The target is a MafI family immunity protein.

Target sequence: MYWTEDRRRFQRLVEALSGRADAQAEAEIGAPLDPRLADSVVDVMAGEEQLGLDTLCVNVLDYRVRLTGEEYAAITDLAGRWDLDVRVIDGLKELVISDDASE

Starting minibinder sequence: QRELSLEEALHRVKRGKRRLMVKLASMGTEEAEKFKKQLYEIDENGEELVNKLAKLAEKIKPSITDPDFDSFFISIFRAIDQAKERIKKEEA

In silico complex, binder last:
């Protein structure tokens, strides 16, 4: 019960990232991103929050998913709440979209 | 793609082992539980993890017919191959 809001935030994050894999990265890997994001939701809902978030971060990196500042902040916040190793999160900084870059 | 460090490659292999254990636990069969226990016994440090996980994952894959697992096994064997390549480079 208490976990519901954090898990809902994670699920919304997965929904926001769905369909956003880099096409070349998807072709190189030979497997679509979206089912792997769904697997992270299954992990989290089964009580494996660290595993699910860790897996999401690695898939974001491998599929070169560009992140908004809000999406990166959500990942960082959940990592703190679920005690995930910060090394995984630091690797994602290069994927964060700069507001200025949108021009 | 950029080259992974040995530590990054080993981390991905460790995650693959843990995800496979979660998937096996969800099947609810005696066979899946036996595979889960064998996976749990693999030391997660170093080359032993990579070699033992590779052998065990090849035994487990035919036992899982769920097509949702296909991309999972692609990912885990890719991580294993990356780790083996980094180990070879560290020995050079």
């Amino acid at each position: 019960m208490y976990w519901t809001e954090d898990r809902r935030r994670f699920q919304r994050l997965v929904e926001a990232l769905s369909g956003r894999a880099d096409a070349q990265a998807e072709a190189e890997i030979g497997a679509p991103l979206d089912p792997r994001l769904a697997d992270s939701v299954v992990d989290v809902m089964a009580g494996e929050e660290q595993l699910g978030l860790d897996t999401l971060c690695v898939n974001v990196l491998d599929y070169r998913v560009r992140l908004t500042g809000e999406e990166y902040a959500a990942i960082t916040d959940l990592a703190g709440r679920w005690d995930l190793d910060v090394r995984v999160i630091d690797g994602l900084k290069e994927l964060v979209i700069s507001d200025d870059a949108s021009e | 793609q950029r080259e992974l460090s040995l530590e990054e490659a080993l981390h991905r292999v460790k995650r693959g082992k843990r995800r496979l254990m979660v998937k096996l636990a969800s099947m609810g069969t005696e066979e899946a539980e036996k595979f889960k226990k064998q996976l749990y016994e693999i030391d997660e440090n170093g080359e032993e993890l990579v070699n033992k996980l590779a052998k065990l994952a090849e035994k487990i894959k035919p036992s899982i017919t769920d097509p949702d697992f296909d991309s999972f096994f692609i990912s885990i064997f890719r991580a294993i191959d990356q780790a083996k390549e980094r180990i070879k480079k560290e020995e050079a």

All structures and binding effects described here are computed, and none has been measured.

Trial 1 makes the mutation R19Q in helix 1 of the binder. The starting design has no reliable placement on the target, so R19 has no contacts to assign. The modelled interface improves greatly, and this variant becomes the current lead. Q19 hydrogen-bonds to target D43 and rests against target L51 and T55. Glutamine probably fits a site that needs a polar tip but has little room for arginine.

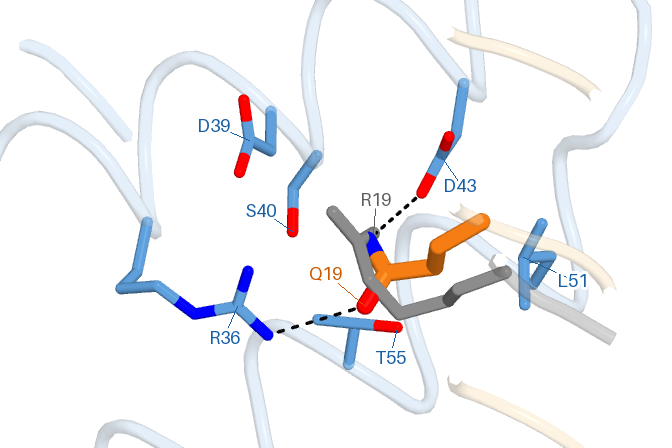
R19Q is shown near target D43, L51 and T55, with the old side chain gray, the new one orange and target residues blue. Throughout, dashed lines are the polar contacts of just the one model drawn; some don't hold up in repeat predictions, and the text doesn't count them.

Trial 2 tests F72K in helix 4, where the phenylalanine grazes target R36 and D39. The variant underperforms the current lead in silico. K72 forms a salt bridge with target D39, but the binder shifts: its R18 leaves target E48 and L51, and its Q19 leaves target T55. The new charge pair seems not to repay those losses.

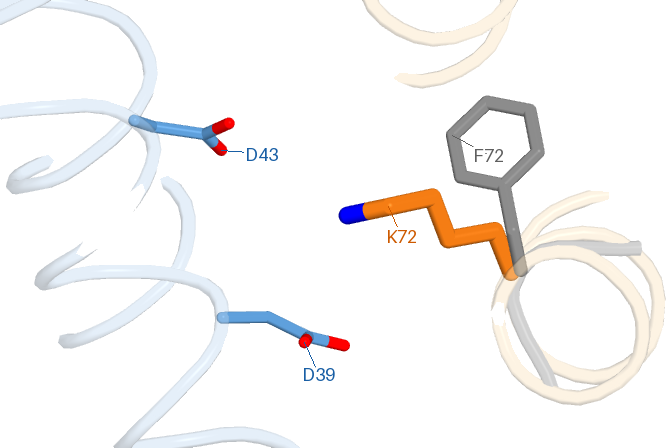
F72K is shown with target D39 and D43, the old binder overlaid on the new pose.

Trial 3 is R15F. The helix 1 arginine lies against target L51, D54, T55 and V58 and hydrogen-bonds to T55. The predicted effect is strongly negative, and the binder can no longer be placed reliably. A rigid aromatic ring may fit poorly where the flexible arginine could adapt.

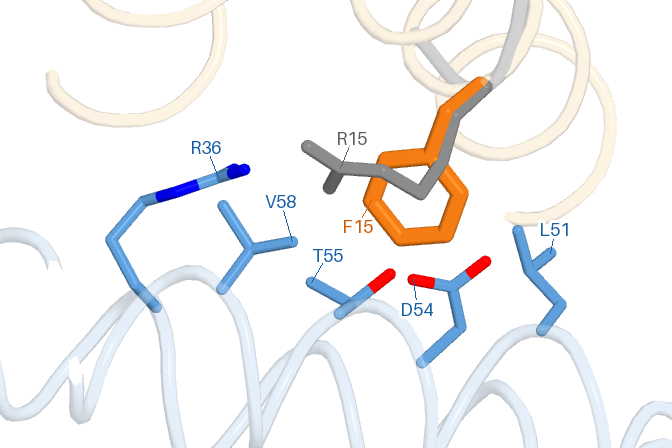
R15F is overlaid on the earlier pose, beside target L51, D54, T55 and V58.

Trial 4 combines R18I and S75A. Binder R18 forms a salt bridge with target E48 and leans on L51, while binder S75 brushes target R36. The modelled interface deteriorates. I18 keeps only the L51 contact and A75 has no stable partner, although binder H11 now meets target D54. The lost salt bridge is a plausible cause, but neither mutation is tested alone.

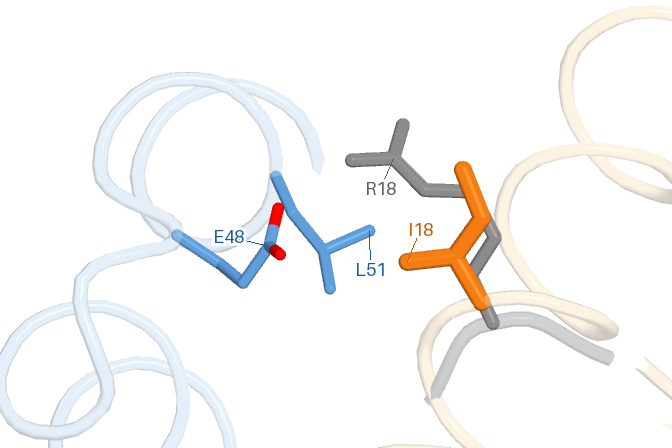
R18I appears beside target E48 and L51.

Trial 5 makes R18M, again replacing the partner of target E48 and L51. This is predicted to destabilize the complex. M18 still touches L51 but cannot pair with E48, and binder R78 loses its salt bridge to target D62. Methionine apparently mimics the hydrocarbon stem of arginine without making up for its charge.

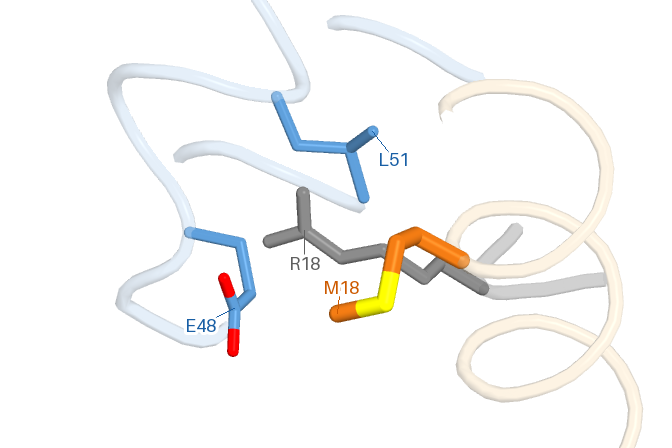
R18M is drawn with target E48 and L51.

Trial 6 introduces R12I in helix 1, where the arginine lies on target V58 and forms a salt bridge with D62. The variant underperforms by a wide margin in silico, with no dependable binding geometry. Isoleucine could in principle pack against valine, so the arginine's charge or reach probably matters.

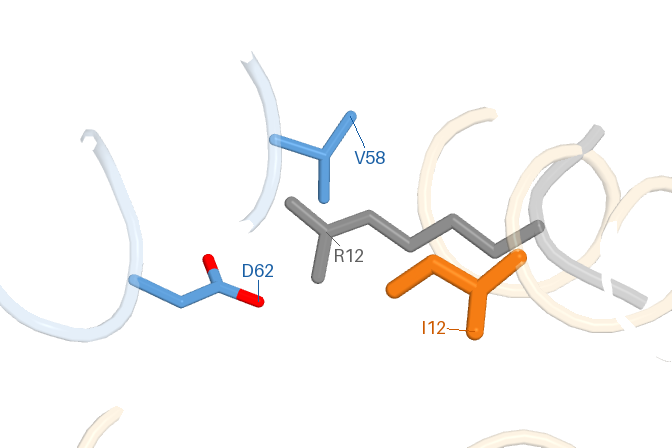
R12I is overlaid on the earlier pose, near target V58 and D62.

Trial 7, R12D, changes the same neighbor of target V58 and D62. The modelled interface deteriorates sharply, leaving the binder's position uncertain. Aspartate is short and would bring a negative charge toward D62, likely turning attraction into repulsion.

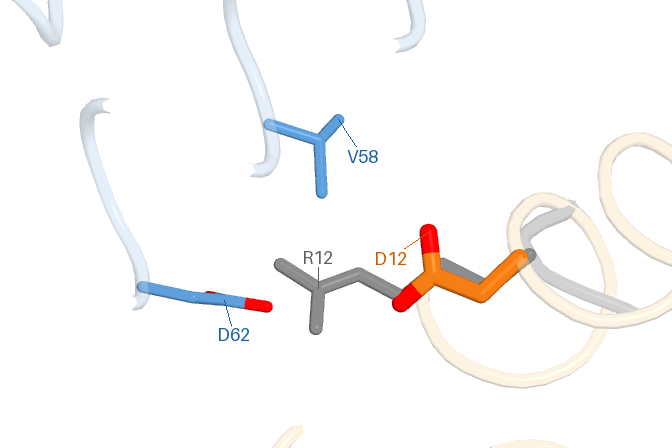
R12D is superimposed on the earlier pose, with target V58 and D62.

Trial 8 pairs Q1E with F72H. Binder Q1, in the terminal loop, has no consistent contact, and F72 lightly touches target R36 and D39. The predicted effect is negative. No trustworthy pose emerges, so contacts cannot explain the result or assign it to either mutation.

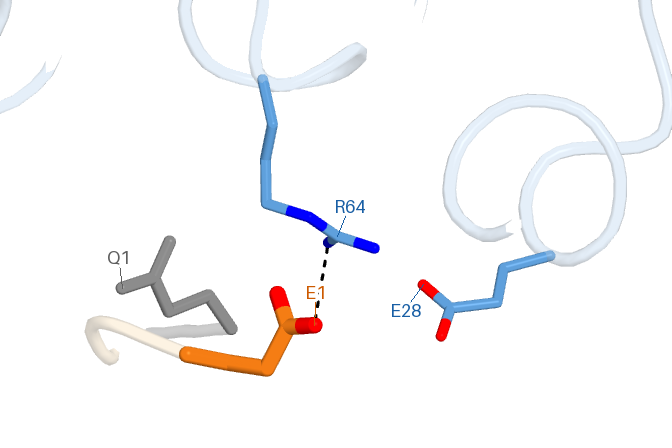
Q1E is shown with target E28 and R64.

Trial 9 combines R2E and R12V. Binder R2, in the loop, skims target E94, while R12 engages target V58 and D62. The pair is predicted to destabilize the complex severely, and docking becomes unreliable. Given the other substitutions at position 12, losing that arginine could suffice, though R2E may contribute.

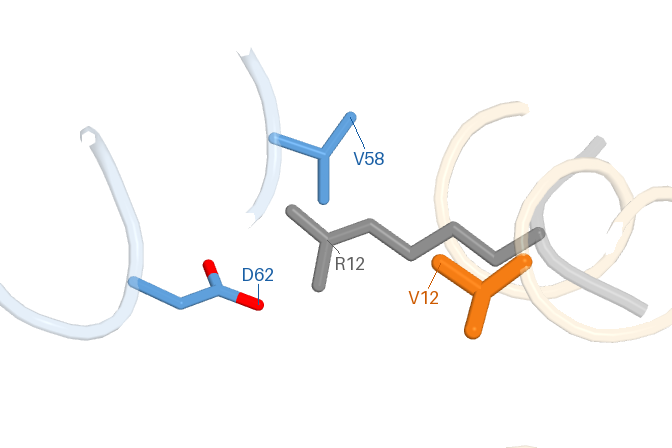
R12V is laid over the earlier pose, next to target V58 and D62.

Trial 10 tests R18G at the position that contacts target E48 and L51. The modelled interface deteriorates greatly, and no clear binding mode remains. Glycine offers neither charge nor side-chain packing and tends to loosen helices, which may explain why it costs more than methionine.

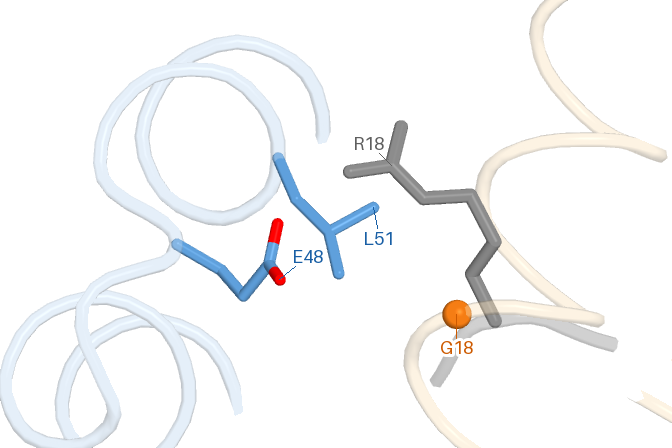
R18G appears with target E48 and L51.

Trial 11 makes R78E in helix 4. The arginine rests on target I29 and forms a salt bridge with D62. In silico, the variant underperforms heavily and has no well-defined pose. Reversing the charge probably sets up repulsion with D62.

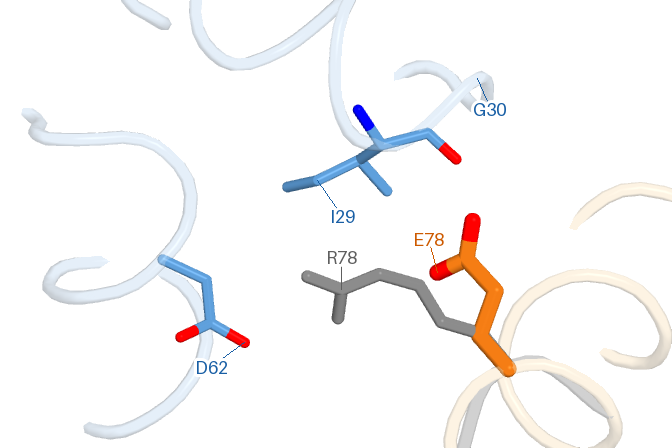
R78E is overlaid on the earlier pose, near target I29, G30 and D62.

Trial 12 is R12E, at the arginine that meets target V58 and D62. The predicted effect is strongly negative, again without a credible placement. Glutamate reaches farther than aspartate but carries the same charge. Since hydrophobic and acidic replacements all fare poorly, the site appears to need a long, positive side chain.

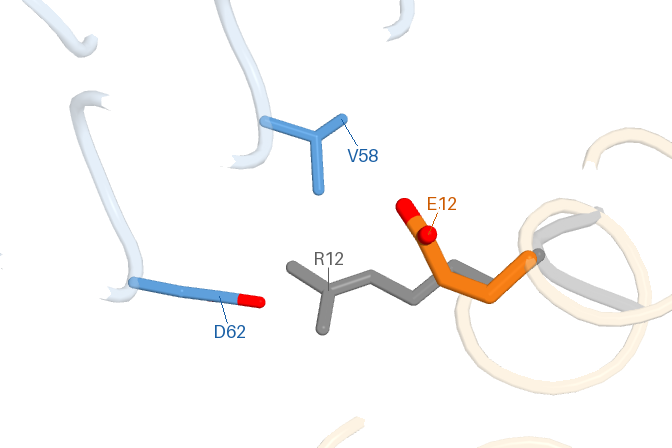
R12E is superimposed on the earlier pose, beside target V58 and D62.

Trial 13 makes Q19N, where the glutamine hydrogen-bonds to target D43 and sits against L51 and T55. The mutation is predicted to destabilize the complex greatly, and the pose becomes uncertain. Asparagine keeps the amide but is one methylene shorter, perhaps too short to reach D43 while maintaining the packing.

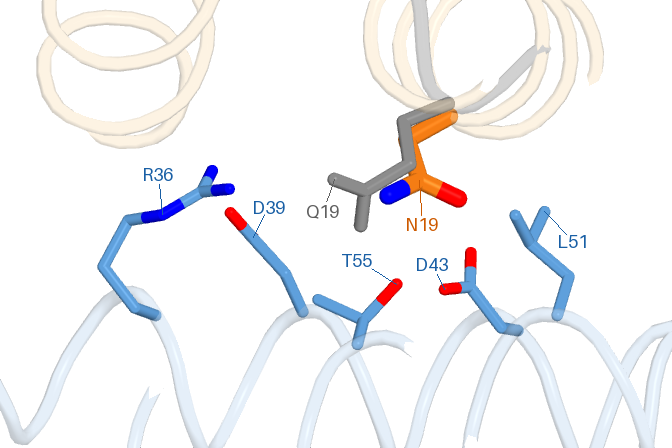
Q19N is laid over the earlier pose, among target D43, L51 and T55.

Trial 14 tries R18Y, replacing the arginine that pairs with target E48 and covers L51. The variant underperforms in silico and cannot be positioned with confidence. Tyrosine offers bulk and a hydroxyl group, but these presumably do not substitute for a flexible, charged side chain.

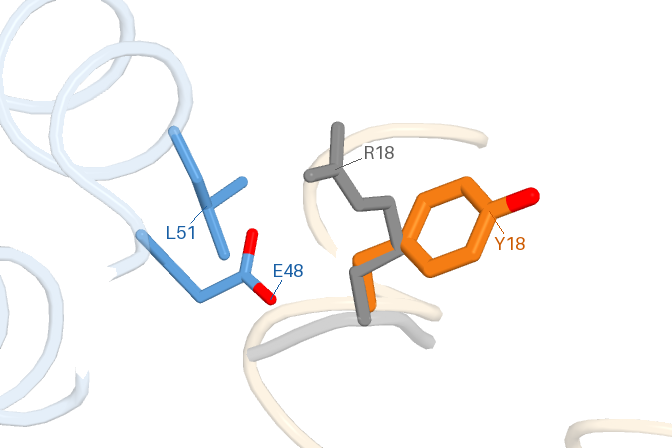
R18Y is drawn beside target E48 and L51.

Trial 15 combines S26L in helix 1 with F72L in helix 4. S26 has no persistent contact, and F72 grazes target R36 and D39. The modelled interface improves, and both mutations join R19Q in the current lead. L26 just reaches target V42, while L72 has no regular partner. Binder R15 loses its hydrogen bond to target T55, and binder R18 and R78 lose their salt bridges to target E48 and D62. These contacts do not explain the gain, and neither leucine can be credited alone.

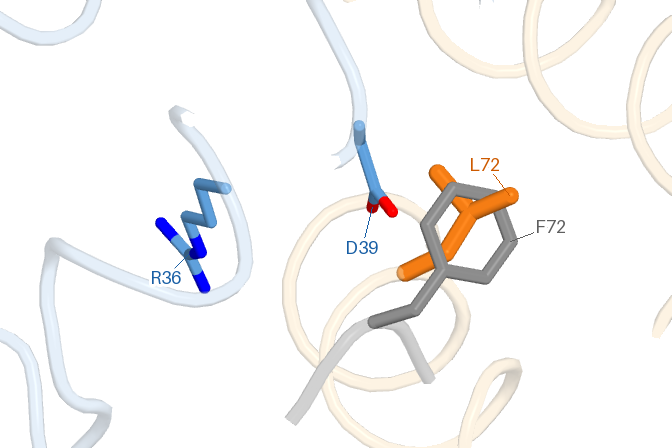
F72L is shown with target R36 and D39.

Trial 16 pairs R2K with S71D. In the current lead, R2 brushes target L61, and S71 in helix 4 hydrogen-bonds to target R36. The predicted effect is strongly negative. K2 has no lasting contact, D71 only skims target A31, P32 and R36, and binder Q19 loses its hydrogen bond to target D43. An acid near an arginine does not guarantee a salt bridge. The lost hydrogen bonds may account for the decline, although the mutations are not separated.

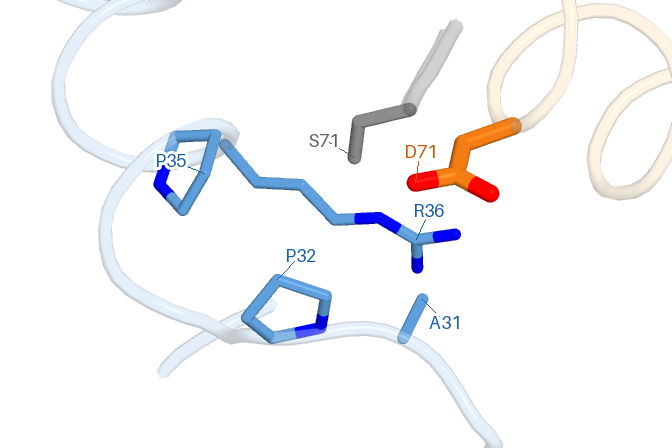
S71D appears among target A31, P32, P35 and R36.

Trial 17 tests Q19L, replacing the glutamine that bonds to target D43 and contacts L51 and T55. The modelled interface deteriorates. L19 keeps the packing but loses the hydrogen bond. Binder R15 regains its hydrogen bond to target T55 while giving up L51 and its salt bridge with D54, and binder R18 pairs with target E48 again. Alongside arginine and asparagine, leucine suggests that position 19 needs both glutamine's length and its polar tip.

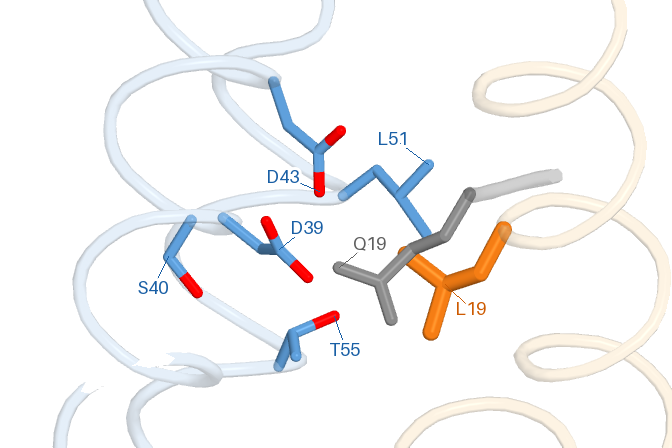
Q19L is drawn with target D43, L51 and T55.

Trial 18 makes R15L. In the current lead, R15 lies across target L51, D54, T55 and V58, forming a salt bridge with D54. The variant outperforms it by a wide margin in silico, and the mutation is kept. L15 nestles against target D54 and V58. Binder R18 recovers its salt bridge with target E48, while target R36 trades its hydrogen bond to binder S71 for one to Q19 and gains packing from S75. Leucine, smaller than arginine or phenylalanine, may fill this site while letting its neighbors settle.

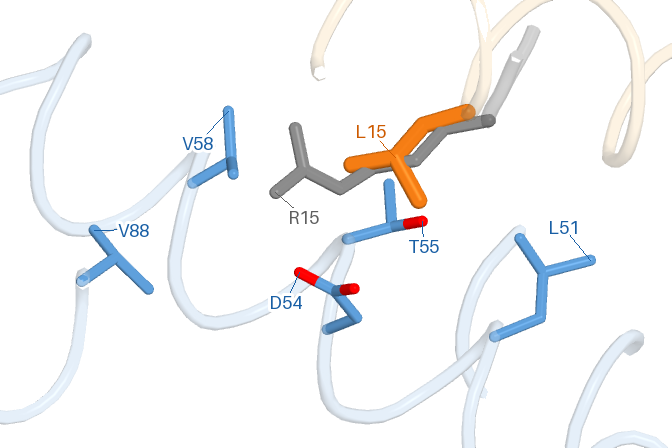
R15L is shown near target L51, D54, T55 and V58.

The best design overall carries R15L, R19Q, S26L and F72L. It far outperforms the start in silico, and its interface is predicted with confidence.

Final sequence: QRELSLEEALHRVKLGKRQLMVKLALMGTEEAEKFKKQLYEIDENGEELVNKLAKLAEKIKPSITDPDFDSLFISIFRAIDQAKERIKKEEA

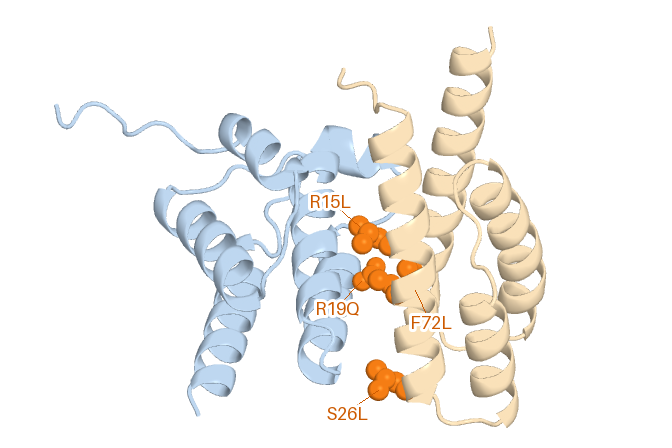
The whole final complex is shown with the target pale blue, the binder pale orange and the side chains that differ from the start as orange spheres.

The predictions favor a binder whose helix 1 combines close packing with charge complementary to a largely acidic surface. Position 15 does best with leucine, against target D54 and V58. Position 19 does best with glutamine, which hydrogen-bonds to target R36 and D43 while resting on L51 and T55. Arginine is preferred at position 12, for target V58 and D62, and at position 18, for target E48 and L51. Binder E7, H11 and K23 add polar contacts with target R87, D54 and D39, respectively, though no trial varies them.

Helix 4 supplies further modelled packing, with binder S71 and S75 on target R36, I74 on target A31 and R78 on target I29. Leucines at binder positions 26 and 72 are favored as a pair, for reasons the contacts leave open. The predictions argue against replacing R12 or R18, placing phenylalanine at 15 or lysine at 72, and giving position 19 a longer, shorter or nonpolar side chain. They also disfavor acidic residues at binder positions 12 and 78, and possibly at 71.